A binder for this site on a bacterial DUF6194 family protein had to suit two kinds of chemistry at once: charged side chains, which need polar partners if they are to give up water, and aromatic rings and prolines, which offer nonpolar surface. The binder was a nanobody, and each variant was built on the best design so far, the working design, and compared with it. All structures and outcomes here were computed, with each predicted complex judged at its interface, and none was measured.

Target sequence: KASHLDRAGMFRLNVGTTGPLFTERFGPPPARPRKGGVVDGPWDFTAPDILTPHPVYGWMNWVAVLNPSASTLAAMDDLIEAAFGKAKTAFEKKTS

Starting nanobody: QVQLQESGGGLVQAGGSLRLSCAASGTNIRFYAMGWYRQAPGKQREWVAGILIPGATKYADFVKGRFTISRDNAKNTVFLQMNSLKPEDTAVYYCNRGWSPDSEGSGPWGKGTQVTVSS

This is the structural model for those sequences.
């Protein structure tokens, strides 16, 4: 894991999150971009270790981070936990 | 656990200025949009200003031009510079995580800081 990161260089981690959690971080989701483009906003999608809306799918409450540090990953736990919590709740409703 | 401590309020004459501070602990504000809110007696808490992670700012229509929100991520602190204060600005001011003008902030609320503007 660590040795893979040292060799591979750059990764983008993408998380589909809820409207409220997205808005808490970035304000309302940006408009859908034109084909081949990225969402409009004040974000630098090339900066490593900076959490942003997803460059293509930010309009659907997706967030992304390029080559996240351990501290940035820890700060994303609520985003990830909420996404998994929603999936778990939907699964339990179907199986109960 | 997230704690937010507001300070810098006080009594000021109309036309005066105050600078509010919000010290955060238990959270790293560099990962969140941050906002200022206010609540006057008998009214609902309302959004005043917000600052995005990259530093872009937005203001409620009633305060645009008079107030400036800023942040110092190294000090984990958010500020509100309030100029040209009016009696209508009298309220308890709170900071919180979040950007939404349509909803309350997402974290626990502090005690706030009282701003009183005399005519």
């Amino acid at each position: 894991k660590a040795s893979h990161l040292d060799r591979a260089g750059m990764f983008r981690l993408n998380v589909g999150t809820t409207g409220p959690l997205f808005t808490e971080r970035f304000g309302p989701p940006p408009a859908r971009p034109r084909k081949g483009g990225v969402v409009d906003g004040p974000w630098d999608f090339t900066a490593p270790d900076i959490l942003t809306p997803h460059p293509v799918y930010g309009w659907m409450n997706w967030v992304a981070v390029l080559n996240p540090s351990a501290s940035t990953l820890a700060a994303m736990d609520d985003l990830i936990e909420a996404a998994f919590g929603k999936a778990k709740t939907a699964f339990e409703k179907k199986t109960s | 656990q997230v704690q937010l401590q507001e300070s810098g309020g006080g009594l000021v004459q109309a036309g005066g200025s105050l600078r509010l501070s919000c010290a955060a602990s238990g959270t790293n504000i560099r990962f969140y949009a941050m906002g200022w809110y206010r609540q006057a007696p008998g009214k609902q808490r309302e959004w005043v200003a917000g600052i995005l992670i990259p530093g872009a700012t937005k203001y409620a229509d009633f305060v645009k031009g008079r107030f400036t929100i800023s942040r110092d991520n190294a000090k984990n602190t958010v500020f509100l510079q309030m100029n040209s204060l009016k009696p209508e600005d009298t309220a308890v001011y709170y900071c919180n995580r979040g950007w939404s003008p349509d909803s309350e902030g997402s974290g626990p609320w502090g005690k706030g800081t009282q701003v009183t503007v005399s005519s």

Numbering runs sequentially along each chain, with no antibody scheme, and mutations always refer to the binder. The target's site included helical residues T23 to F26, T72 and A75, and loop residues G27, P28, P42 and W43.

The first variant was A56G+G98D. A56, in CDR2, had rested on the target's P42, while G98, in CDR3, grazed the target's E24. The pair came out behind in the prediction, with no reliable pose. A lost methyl group or an acid placed near E24 could each have been responsible.

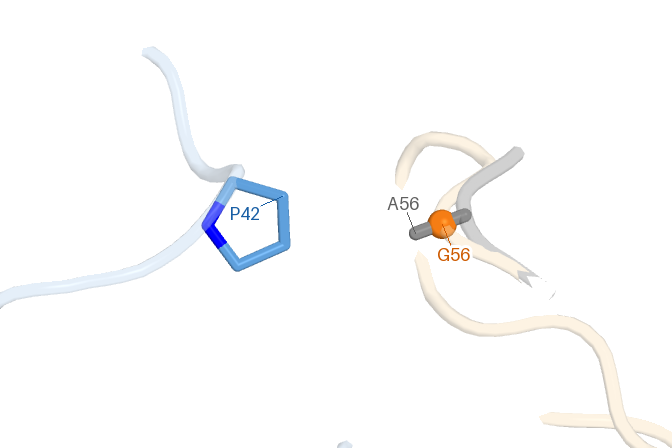
A56G near the target's P42, with the old side chain in gray, the new one in orange and target residues in blue. Each close-up shows one of several predicted models, with close polar atoms joined by dashes; the discussion ignores those that don't recur across predictions.

Y32L+R97K altered a CDR1 tyrosine lying against the target's E24 and R25, and a CDR3 arginine that formed a salt bridge with E24. It ranked lower and could not be placed confidently. Lysine kept the charge, so the ring at 32 or arginine's reach and geometry may have mattered.

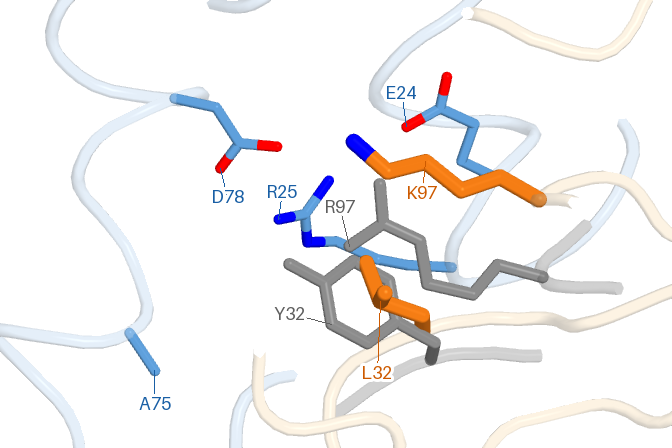
Y32L+R97K with the target's E24, R25, A75 and D78.

I53M changed a CDR2 residue that packed against the target's F26. It was predicted to boost binding and became the working design. Methionine kept that contact, its flexible, unbranched chain perhaps fitting the ring better. Elsewhere, the binder's S106 stopped packing against the target's E24.

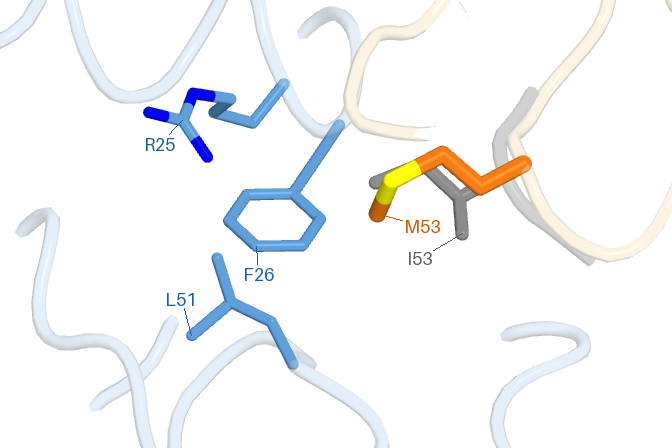
I53M beside the target's R25, F26 and L51.

In A33Y, the original CDR1 alanine had hydrogen-bonded backbone to backbone with the target's E24 and R25 and touched F26. The prediction put this variant behind, without a dependable pose. Such close backbone pairing probably left little room for a ring.

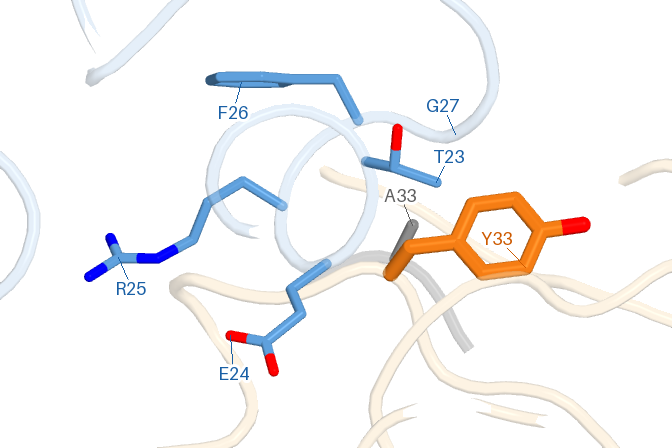
A33Y with the target's T23 through G27.

G98I+S106A replaced a glycine that skimmed the target's T23 and E24 and a CDR3 serine that now lacked steady contact. It ranked far lower, and its placement was uncertain. Both substitutions at 98 had now fared poorly, suggesting a need for glycine's size or flexibility, though neither came alone.

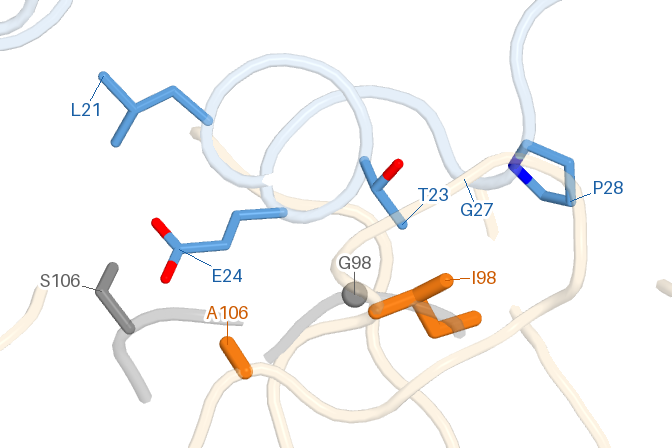
G98I+S106A laid onto the earlier design's pose, with the target's T23, E24 and G27.

S106D changed that same serine by itself. It was predicted to bind much more weakly, and no convincing pose emerged. Lost contacts could not explain this, although repulsion from the target's nearby E24 might have contributed.

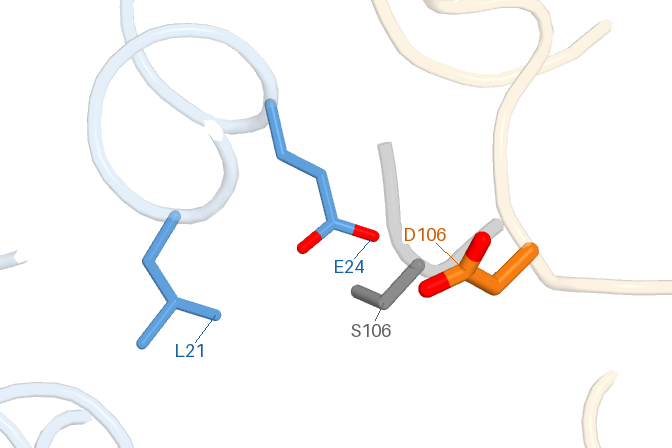
S106D near the target's L21 and E24.

Next came F31W+L52T. F31, in CDR1, had touched the target's A75, and L52, in CDR2, its F26, P42 and W43. The pair came out far ahead in the prediction and was carried forward. W31 covered both T72 and A75 and made a backbone hydrogen bond to R25, as F31 had in the starting design, while T52 retained only P42. The broader ring may have suited the helix face, but the credit could not be divided.

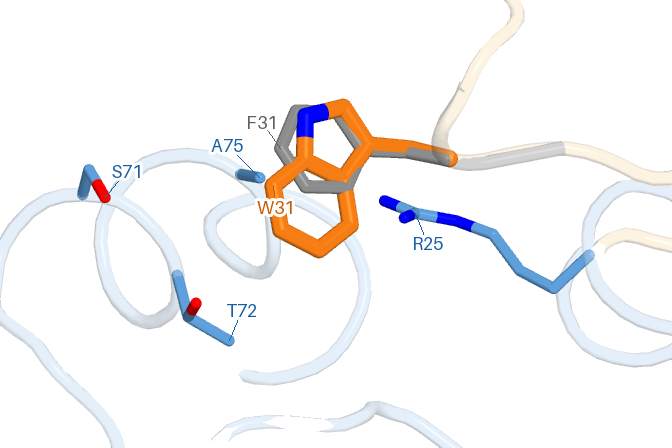
F31W against the target's R25, S71, T72 and A75.

T52Y+D102G replaced that threonine on the target's P42 and a CDR3 aspartate with no lasting contact. It was predicted to diminish binding greatly. Y52 met the target's F26 instead, and G102 stayed unengaged. The binder's M53 gained the target's L51 and a backbone hydrogen bond to W43, but A33 lost F26 and P54 lost P42, suggesting that the bulky ring had displaced its neighbors.

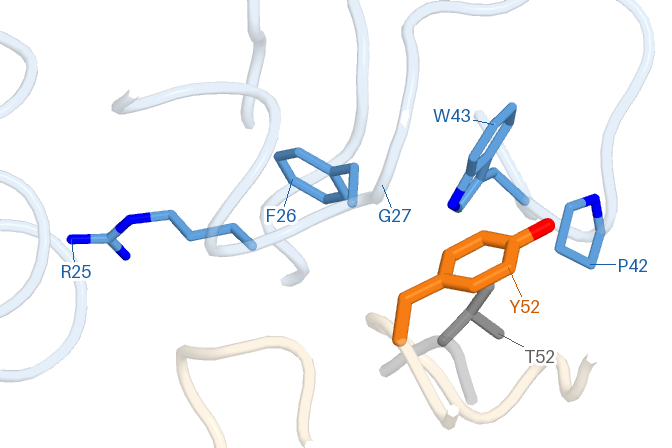
T52Y among the target's R25, F26, G27, P42 and W43.

T52D put an acid in place of the same threonine. It ranked far lower, with no trustworthy pose. Burying a carboxylate beside the target's nonpolar P42 and F26 was probably costly.

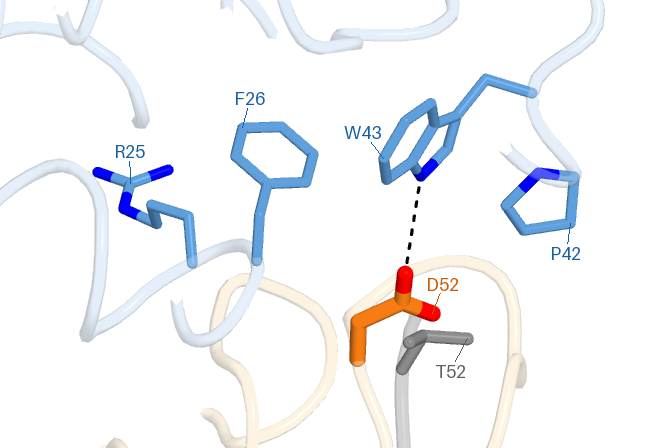
T52D with the target's R25, F26, P42 and W43.

W99S replaced the CDR3 tryptophan that lay across the target's G27 and P28. The mutation was predicted to be very harmful, and the binder found no clear placement. Glycine and proline offer a shallow surface suited to a ring, which serine presumably could not cover.

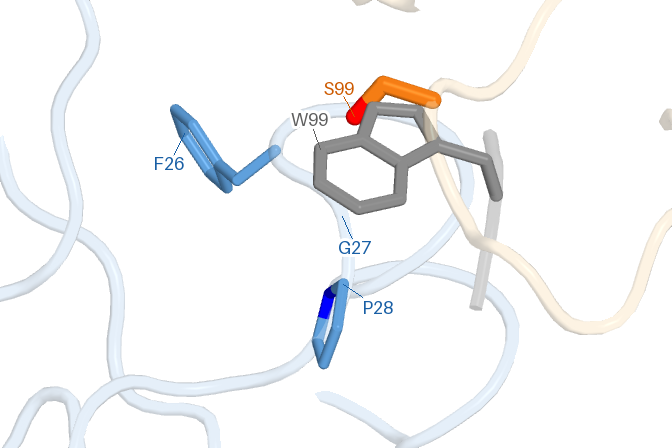
W99S beside the target's F26, G27 and P28.

W99R exchanged the same ring for a long, charged side chain. The prediction left it far behind, again without a reliable pose. Size alone was apparently insufficient over this uncharged patch.

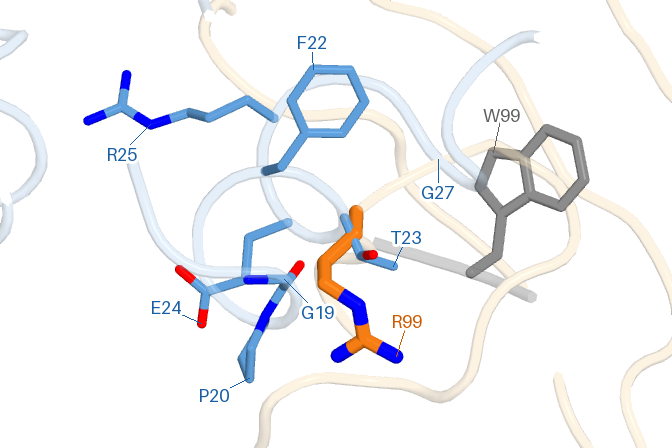
W99R laid onto the earlier design's pose, with the target's T23, E24, R25 and G27.

R30K+W99F combined another change to that tryptophan with one at a CDR1 arginine that made no steady contact. The pair was predicted to bind more tightly and became the working design. F99 still lay on the target's G27 and P28, and K30 remained free. A smaller aromatic ring may have fitted more neatly, although neither mutation was tested alone.

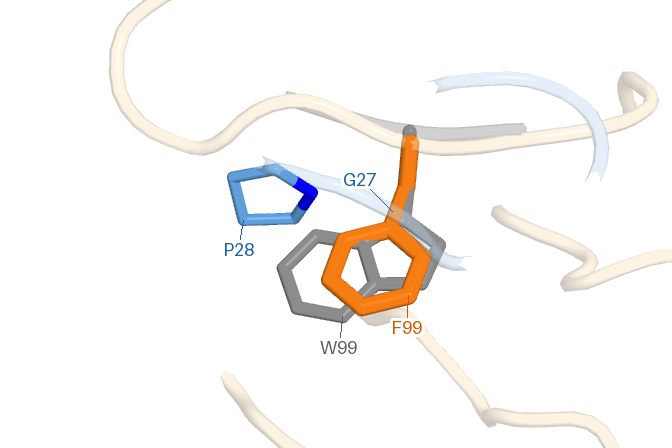
W99F over the target's G27 and P28.

M53W enlarged a methionine that by now touched the target's R25 and F26. It ranked far lower. W53 instead packed on the target's I50 and made a backbone hydrogen bond to W43, while the binder's T52 lost P42 and P54 lost W43. The indole seemed too large for the space that isoleucine and methionine had occupied.

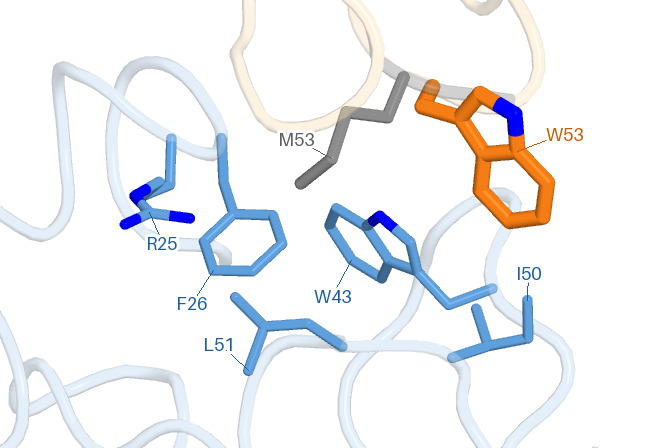
M53W with the target's R25, F26, W43, I50 and L51.

W31N+A33Q replaced the ring on the target's T72 and A75 and the alanine paired with the backbone of E24 and R25. A steep drop in binding was predicted, and the pose was unresolved. Asparagine offered less nonpolar surface, and glutamine, like tyrosine before it, may have crowded position 33.

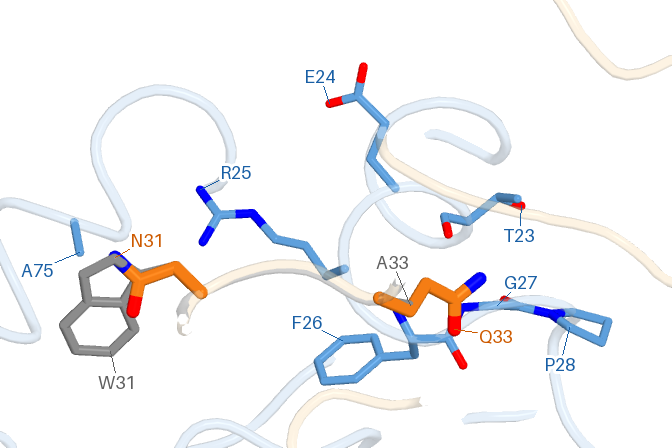
W31N+A33Q laid onto the earlier design's pose, with the target's E24, R25, F26 and A75.

In Y32N+S100D, the tyrosine had packed against the target's E24 and R25, and the CDR3 serine had only brushed T23. This variant came out far behind in the prediction. N32 hydrogen-bonded to the backbone of E24, and D100 grazed T23 and P28. The binder's R97 gained packing on E24, but M53 lost R25. The new contacts perhaps could not make up for the missing ring or the added acid.

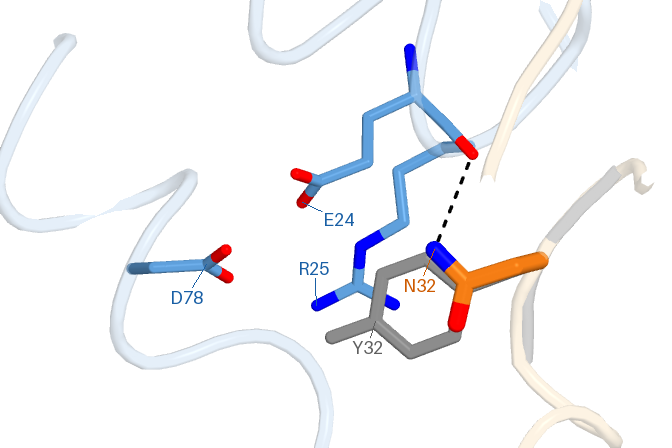
Y32N near the target's E24, R25 and D78.

F99G removed the side chain covering the target's G27 and P28. Predicted binding was much weaker, and no firm pose remained. Together with the serine and arginine variants, this pointed to a need for an aromatic ring.

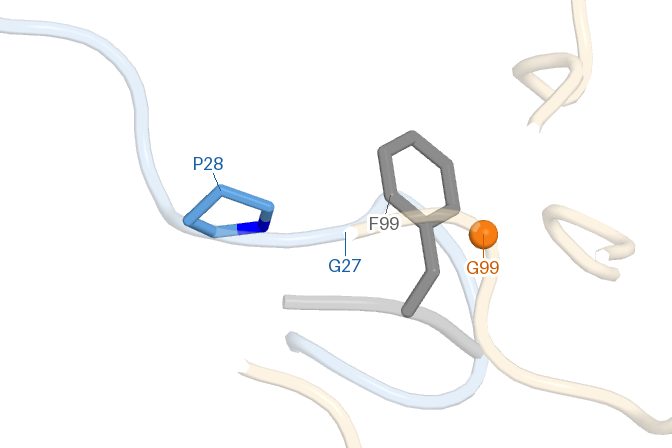
F99G at the target's G27 and P28.

Y32R+S100F revisited the tyrosine on the target's E24 and R25 and the serine at the edge of T23. It ranked far lower and could not be placed with confidence. Arginine might have been repelled by R25, or phenylalanine might have crowded the interface. Every replacement of Y32 had ranked lower, though always alongside another mutation.

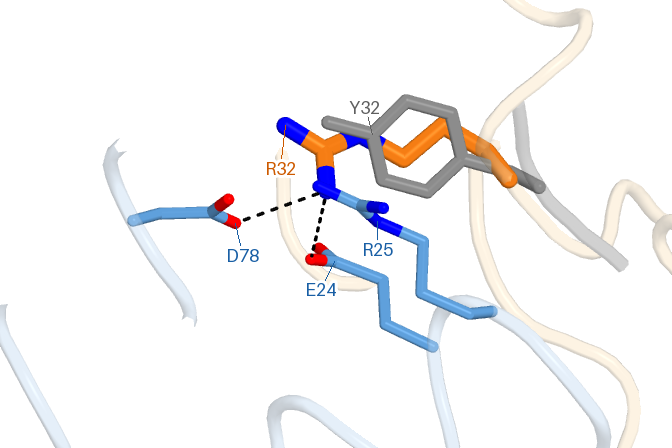
Y32R with the target's E24, R25 and D78.

P54M changed the CDR2 proline nestled against the target's P42 and W43. It was predicted to be strongly harmful. M54 merely brushed the target's I50, and the binder's T52 lost P42. Proline had probably both supplied a compact packing surface and held the loop in shape.

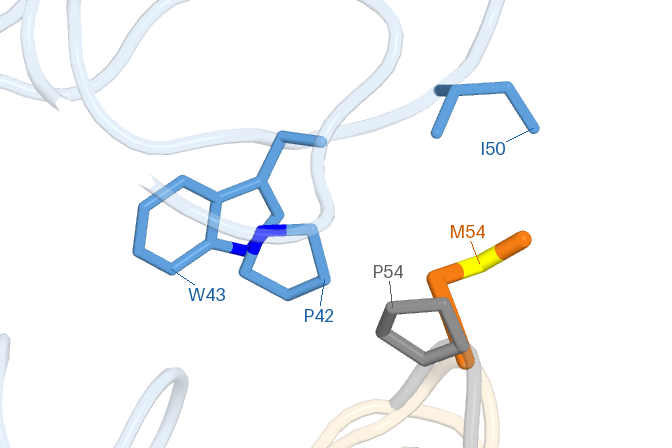
P54M near the target's P42, W43 and I50.

The best design overall carried R30K+F31W+L52T+I53M+W99F. It ranked far higher than the start, and its interface was predicted with confidence.

Final sequence: QVQLQESGGGLVQAGGSLRLSCAASGTNIKWYAMGWYRQAPGKQREWVAGITMPGATKYADFVKGRFTISRDNAKNTVFLQMNSLKPEDTAVYYCNRGFSPDSEGSGPWGKGTQVTVSS

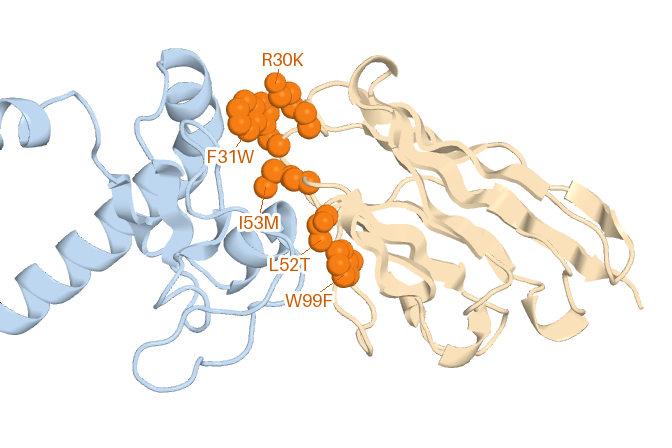
The whole final complex, with the target in pale blue, the binder in pale orange and side chains differing from the start as orange spheres.

The predictions favored a close-fitting, largely nonpolar binder surface around a polar core. In that core, a small A33 paired its backbone with the target's E24 and R25, Y32 lay against both residues, and R97 formed the salt bridge to E24. Aromatic rings were favored on either side: tryptophan at binder position 31 over the target's T72 and A75, and phenylalanine at 99 over G27 and P28, with the binder's P101 also touching P28. In CDR2, the preferred set was a flexible methionine at 53 against the target's R25 and F26, proline at 54 against P42 and W43, and compact, uncharged T52 and A56 against P42.

The predictions argued against bulk at binder positions 33 and 53, acids at 52 and 106, and loss of the rings at 54 and 99. Less certainly, because the mutations came in pairs, they also argued against a large ring at 52 and against replacing Y32, R97 or G98. New hydrogen bonds did not rescue the variants that gave up established packing.